Q: What is the starting design, and how does it sit on its target?
The target is the 2Fe-2S ferredoxin-type domain of the anthranilate 1,2-dioxygenase electron transfer component from Acinetobacter baylyi: HSVALNFADGKTFFIAVQEDELLLDAAVRQGINLPLDCREGVCGTCQGTCETGIYEQEYVDEDALSERDLAKRKMLACQTRVKSNAAFYFDHHS
The binder is an antibody Fv: VH: QVQLQQSGPGLVKPSQTLSLTCAISGDSINSILARWNWIRQSPSRGLEWLGRIYYRLEWLNDYALSVKSRITINPDTSKNQFSLQLNSVTPEDTAVYYCARGSLRKGYGFDIWGQGTLVTVSS VL: DIQMTQSPSSLSASVGDRVTITCRASQTISRLLAWYQQKPGKAPKLLIYAASKLQSGVPSRFSGSGSGTDFTLTISSLQPEDFATYYCQQSRRGYTFGQGTKVEIK

Structure prediction before any mutation:
Amino acid sequence: HSVALNFADGKTFFIAVQEDELLLDAAVRQGINLPLDCREGVCGTCQGTCETGIYEQEYVDEDALSERDLAKRKMLACQTRVKSNAAFYFDHHS
Amino acid sequence: QVQLQQSGPGLVKPSQTLSLTCAISGDSINSILARWNWIRQSPSRGLEWLGRIYYRLEWLNDYALSVKSRITINPDTSKNQFSLQLNSVTPEDTAVYYCARGSLRKGYGFDIWGQGTLVTVSS
Amino acid sequence: DIQMTQSPSSLSASVGDRVTITCRASQTISRLLAWYQQKPGKAPKLLIYAASKLQSGVPSRFSGSGSGTDFTLTISSLQPEDFATYYCQQSRRGYTFGQGTKVEIK
Repeated sequence: HSVALNFADGKTFFIAVQEDELLLDAAVRQGINLPLDCREGVCGTCQGTCETGIYEQEYVDEDALSERDLAKRKMLACQTRVKSNAAFYFDHHS
Repeated sequence: QVQLQQSGPGLVKPSQTLSLTCAISGDSINSILARWNWIRQSPSRGLEWLGRIYYRLEWLNDYALSVKSRITINPDTSKNQFSLQLNSVTPEDTAVYYCARGSLRKGYGFDIWGQGTLVTVSS
Repeated sequence: DIQMTQSPSSLSASVGDRVTITCRASQTISRLLAWYQQKPGKAPKLLIYAASKLQSGVPSRFSGSGSGTDFTLTISSLQPEDFATYYCQQSRRGYTFGQGTKVEIK
């Protein structure tokens, strides 16, 4: 899949993400630094928003993202796999 | 209280299709948190995840590579059920088959299991 | 695929013993590991999820630890109802189970 990563500084990067690959892992192997702390789904530091496309997450603690957050398509990059071409927004500078 | 109730035949002839159904009570098949899985267990392979179905803007499937060419999992939202079809079975597909719920909150720890169905593939 | 290897394959223990079972992943799975208990003729029962979190209704004598590739399930004081087979399961990629550890009465 082709994935766009949009950042708060207005920059956009395009990366290739395999269907069985975590978004954070794909970004790191392609030289894109995402916000990161725990990699465990508990801290919320790798949080972004899915602007377009279909995604799935492995583990998200209720303190990291609430059900309301999930309904608004918030996600943790360290836990996310894409199921289509997609675009994500991260409220950080690249 | 969430429960999973399995149904389907326990004897299937080689080359035919294995077909099982899992009925969900106490939860919705299109829950934002839940994912619906099939797992099997045999003495030779142990516990083996086969695949899952879940809703994300559309119905999505993830299948284990070992069975991907033969497996289909379908939802039936009107009955709050999901199914397993495994085509072209051989005696190696003899196992106890389970449906199970995985949850985003549990890191796909399967917290609810069906009762299990022994499926024997034999002439 | 990520392979999960449990140790030991079986053990004998007495009521009251401290029991430790280990699980090793062939590559890092962070904390995406669950532990299950299974008794003959029954479906597996979730004990621990996310490596260390106790499932509701599971006694506090069960605990889990580890991250990355090496994980441990501990039963602090074995009870008669704990004689069963235990499985680990990873969910980082291609959900795989360990081969099981049978805990038998000594």

A: The structures are models, and every effect on binding is computed rather than measured. Numbering runs sequentially along each chain.

The Fv covers an acidic stretch of the target. VH R35 and R56 form salt bridges with target E56, and VH D62 with target K83. In CDR-H3, VH L104 lies against target Q57 through V60 and L70. VL L32 and A50 rest on target Y59, while VL R31, K53 and R92 pair with target E40, D61 and D25. Each step is compared with the incumbent, the best design so far.

Q: Does VH K106E enhance binding?

A: No, predicted binding is greatly diminished. This CDR-H3 lysine only grazes target Y59, yet with glutamate the complex cannot be modelled reliably. A negative charge may be unwelcome so near target E56 and E58. The starting design stays.

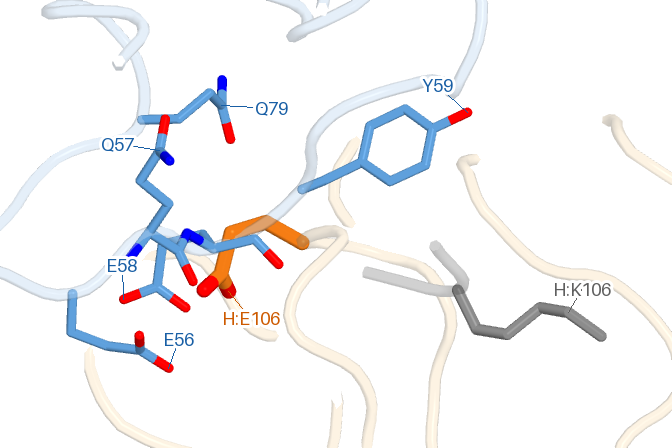
VH K106E overlaid on the earlier pose near target E56, E58 and Y59, with the old side chain gray, the new one orange and target residues blue. Here and below, any dashes link polar atoms that lie close in one sampled model; the text goes by what most predictions agree on, which may be fewer bonds.

Q: How would you describe the impact of VH R105Y?

A: Positive, most likely. The CDR-H3 arginine hydrogen-bonds to the backbone of target V60, D61 and L65 and touches E62. Tyrosine lies against target D61, E62 and L70 and hydrogen-bonds to the backbone of L65, S66 and E67. A broad ring with a polar tip seems to suit this loop and the adjoining helix, although VH L104 loses its backbone hydrogen bond to target V60. This variant becomes the incumbent.

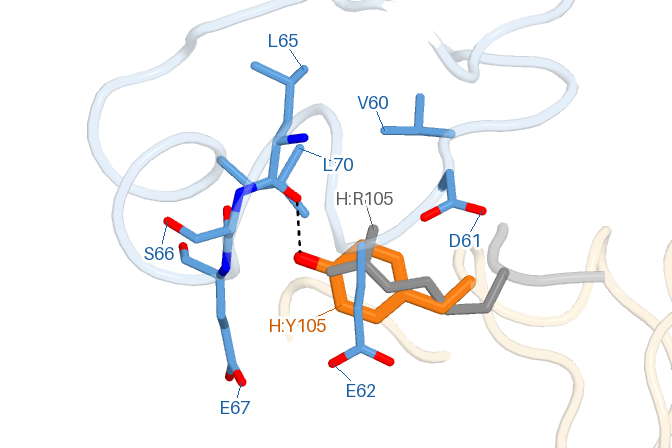
VH R105Y with target D61, E62, L65, S66, E67 and L70.

Q: Would you expect VH Y108T/VL K53Y to destabilise the complex?

A: Yes, it is likely destabilised severely. In the incumbent, VH Y108 hydrogen-bonds to the backbone of target Q57 and leans on E58, while VL K53 pairs with target D61. The variant has no dependable pose. Losing either the ring or the charge could be responsible, and neither substitution is kept.

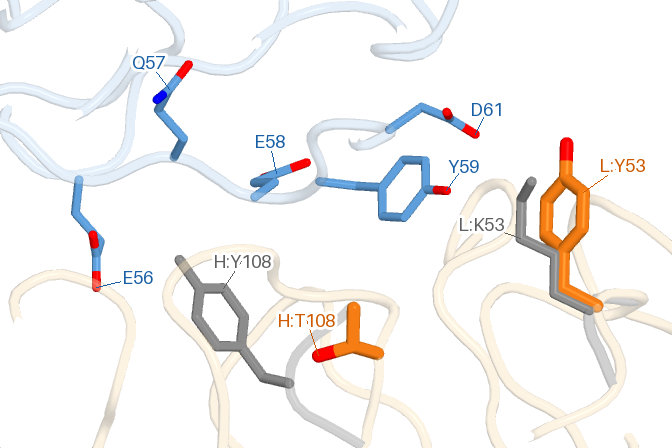
VH Y108T/VL K53Y overlaid on the earlier pose, with target Q57, E58, Y59 and D61.

Q: Does the VH L104P variant bind less or more avidly than the incumbent?

A: Far less avidly, by prediction. Leucine nestles among target Q57, Y59, V60 and L70, whereas proline leaves the binding geometry uncertain. Proline has less reach and constrains the backbone, so it may both vacate this patch and distort CDR-H3. Leucine stays.

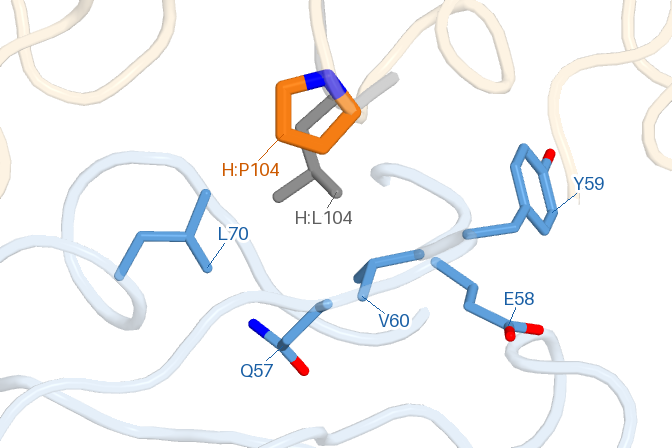
VH L104P overlaid on the earlier pose, with target Q57, Y59, V60 and L70.

Q: Is binding enhanced by VH R56E?

A: Yes, it is predicted to be. In the incumbent, this CDR-H2 arginine has lost its original salt bridge and merely brushes target I54, Y55 and E56. Glutamate forms a salt bridge with target R73. The gain plausibly comes from matching a local positive charge on an otherwise acidic surface. The substitution is carried forward.

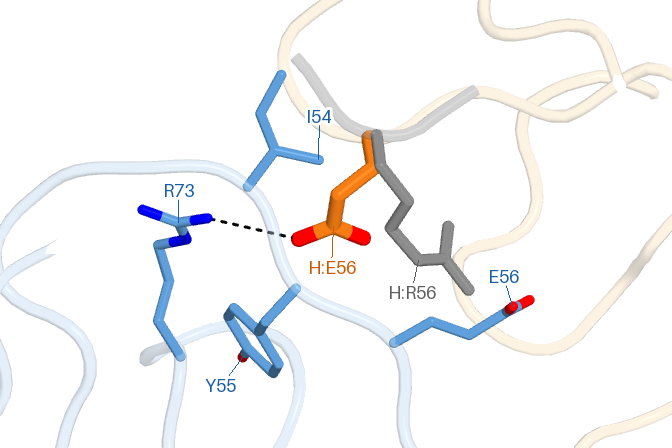
VH R56E with target I54, Y55, E56 and R73.

Q: What impact does VH I32V have?

A: Negligible, most likely. In CDR-H1, isoleucine touches target E67, L70 and A71, while the shorter valine reaches only L70. The extra helix contacts appear dispensable, and the incumbent stands.

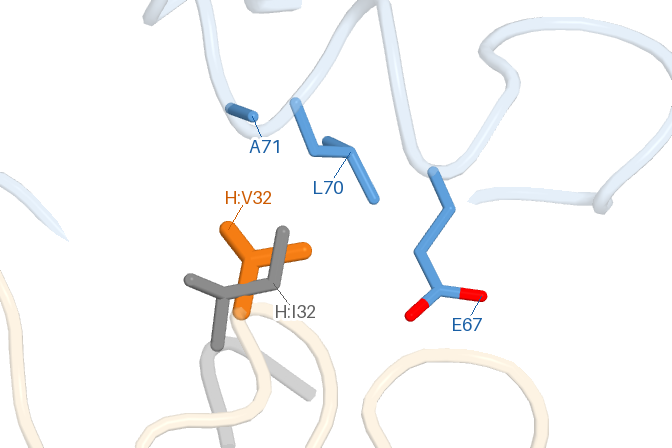
VH I32V beside target E67, L70 and A71.

Q: Would VH I32V/VL A50V destabilise the complex?

A: No, the complex is likely stabilised. VH V32 again keeps only target L70. In CDR-L2, valine sits on target Y59 as alanine does, perhaps covering the ring more fully. VL R31 gains packing and a backbone hydrogen bond with target E40, while VH Y108 loses its contacts with target Q57 and E58.

Since VH I32V alone changes little, VL A50V is the probable source of the gain, by itself or in combination. Both enter the incumbent.

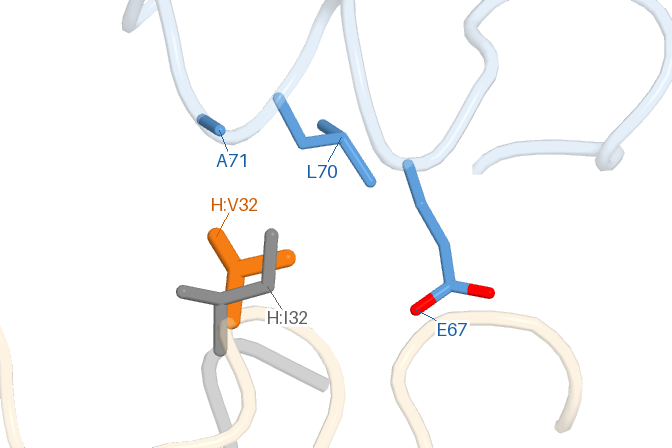
The VH I32V substitution of this pair, with target E67, L70 and A71.

Q: Does VH E56Q/Y105L bind less or more avidly than the incumbent?

A: Less avidly, in the model. VH Q56 still touches target I54 and adds contact with Y55, but the salt bridge to R73 becomes a hydrogen bond. VH L105 retains only target E62, giving up the tyrosine's contacts with D61 and L70 and its backbone hydrogen bonds to L65 and E67. Either loss could matter, and the pair is dropped.

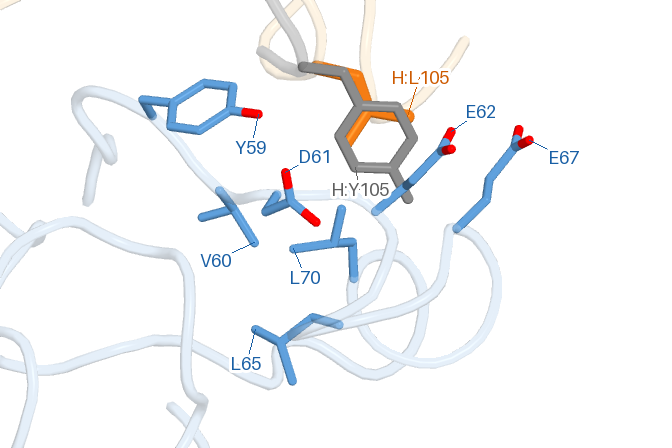
The VH Y105L substitution, with target D61, E62, L65, E67 and L70.

Q: Does VH R35G/Y54I enhance binding?

A: No, expected binding falls sharply. VH R35 in CDR-H1 supplies a salt bridge to target E56, and VH Y54 in CDR-H2 a hydrogen bond to target K83. Neither replacement side chain can make such bonds, and no trustworthy pose emerges. Their separate costs are unknown, and both original residues stay.

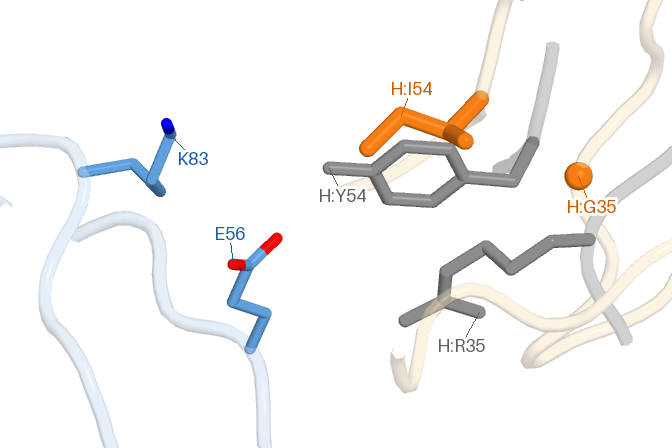
VH R35G/Y54I with target E56 and K83.

Q: How would you describe the impact of VH Y108R?

A: Strongly negative, most likely. The tyrosine at this CDR-H3 position now rests against target E56. Arginine finds no lasting contact despite the nearby acids, and the salt bridge from VH R35 to target E56 disappears. Crowding positive charges together may disrupt that pairing, or the ring may be needed for support. The incumbent holds.

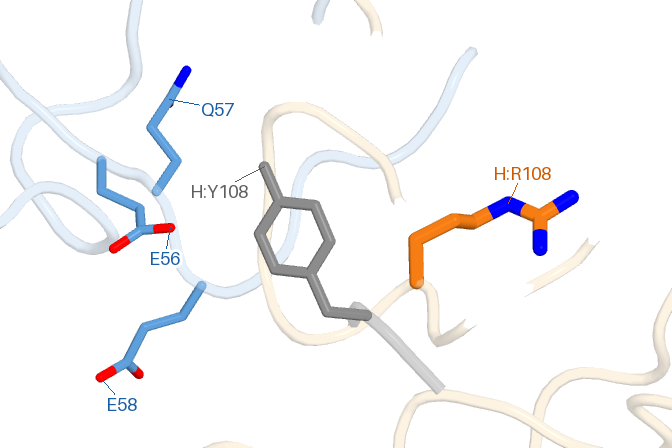
VH Y108R near target E56, Q57 and E58.

Q: Would you expect VL L32R to destabilise the complex?

A: No, stability likely stays about the same. The CDR-L1 leucine lies against target E58. Arginine keeps that contact and adds a salt bridge, but it also approaches the like-charged target R81, and VL R31 lets go of target E40. These effects may cancel, and leucine is retained.

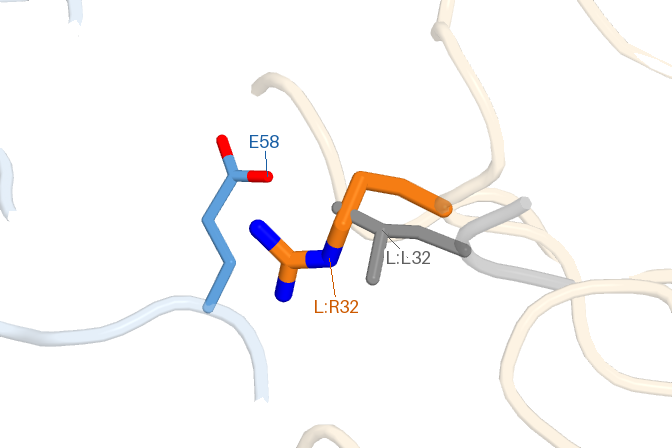
VL L32R beside target E58.

Q: Does VH Y108F bind less or more avidly than the incumbent?

A: About equally, according to the prediction. Phenylalanine rests on target E56 just as tyrosine does, suggesting that the hydroxyl contributes little. Elsewhere, VH V32 gains target E67 and VL R31 loses target E40. The incumbent keeps its tyrosine.

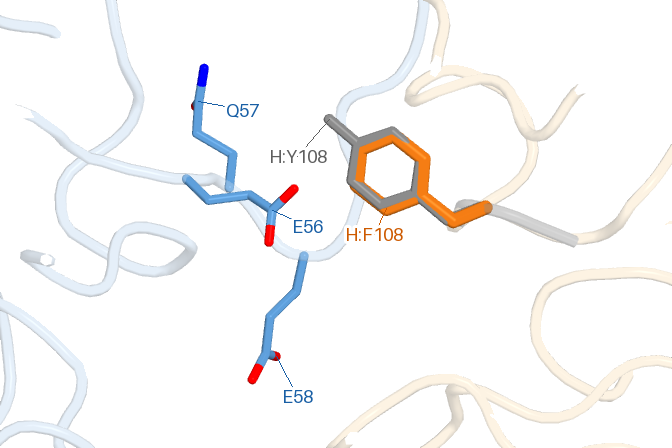
VH Y108F with target E56, Q57 and E58.

Q: Is binding enhanced by VL R92N?

A: No, predicted binding is essentially unaltered. In the incumbent, this CDR-L3 arginine sits close to target R81. Asparagine removes that like-charge pairing and makes a hydrogen bond to R81 involving the backbone. The contacts look better and do not explain the lack of gain. It is not adopted.

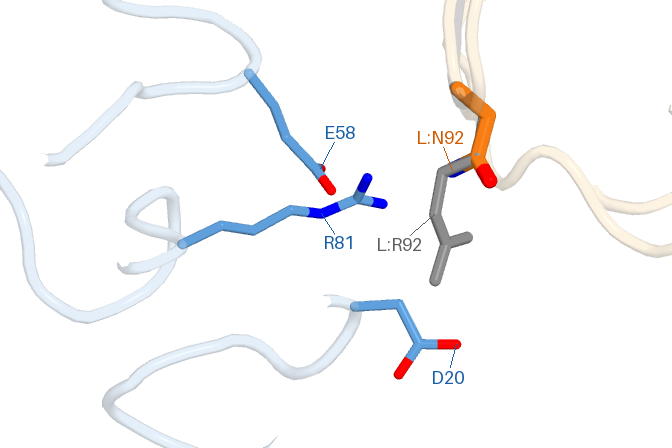
VL R92N with target D20, E58 and R81.

Q: What impact does VH Y108G have?

A: Negative, most likely. The tyrosine's packing against target E56 is gone, and glycine scarcely reaches target E58. VH D62 also ends up near the like-charged target E56. Since phenylalanine is tolerated and arginine is not, the position seems to want an aromatic ring, not simply bulk. Tyrosine stays.

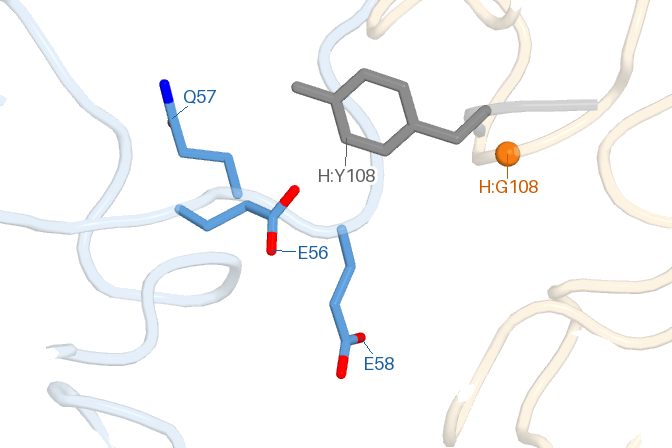
VH Y108G near target E56, Q57 and E58.

Q: Would VH L104Y/K106V destabilise the complex?

A: Yes, it is likely destabilised greatly. VH Y104 keeps target V60 and L70 but loses the leucine's contacts with Q57 and Y59. VH V106 makes no stable contact, where lysine grazes target Y59. The ring may fit poorly, or the lysine's charge may be missed, and this pair cannot separate the two. Neither is kept.

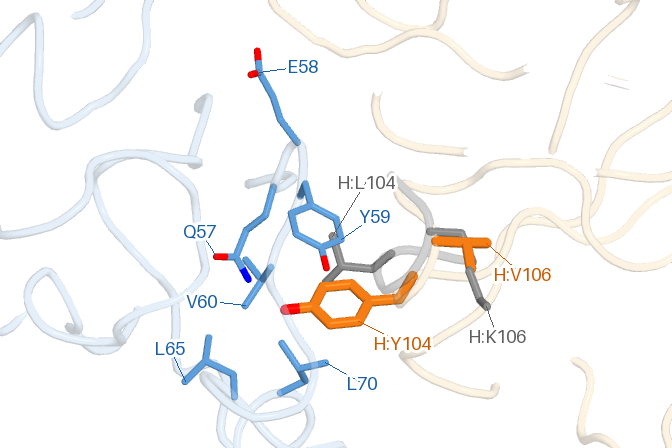
VH L104Y/K106V with target Q57, Y59, V60 and L70.

Q: Which design is best overall?

A: The incumbent carrying VH I32V/R56E/R105Y and VL A50V. It is predicted to bind far better than the starting design, and its interface is modelled with confidence.

Its sequence is: VH: QVQLQQSGPGLVKPSQTLSLTCAISGDSINSVLARWNWIRQSPSRGLEWLGRIYYELEWLNDYALSVKSRITINPDTSKNQFSLQLNSVTPEDTAVYYCARGSLYKGYGFDIWGQGTLVTVSS VL: DIQMTQSPSSLSASVGDRVTITCRASQTISRLLAWYQQKPGKAPKLLIYVASKLQSGVPSRFSGSGSGTDFTLTISSLQPEDFATYYCQQSRRGYTFGQGTKVEIK

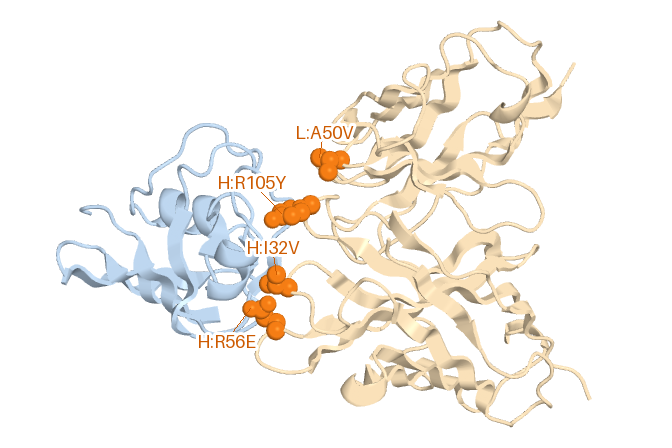
The whole final complex, with the target pale blue, the binder pale orange and side chains that differ from the start as orange spheres.

Q: What does this target want from a binder?

A: The predictions favor a CDR-H3 that fits closely along the target's acidic strand and loop and onto L70. That means leucine at VH 104, a tyrosine at VH 105 that can both pack and hydrogen-bond to the backbone, and tyrosine or phenylalanine at VH 108 against target E56. Lysine is favored at VH 106 despite its slight contact.

Around this core, they favor locally matched charges, notably glutamate at VH 56 for target R73, and probably a compact hydrophobic valine at VL 50 over target Y59. The best model also keeps VH R35 and R52 on target E56, and VH Y54 and D62 on target K83, though their individual worth is untested. VH 32, VL 32 and VL 92 tolerate the alternatives tried.

The predictions disfavor proline at VH 104, glutamate at VH 106, arginine or glycine at VH 108, and removing VH R35 and Y54 together. Adding arginine simply because the target is acidic brings no predicted gain at either position tried.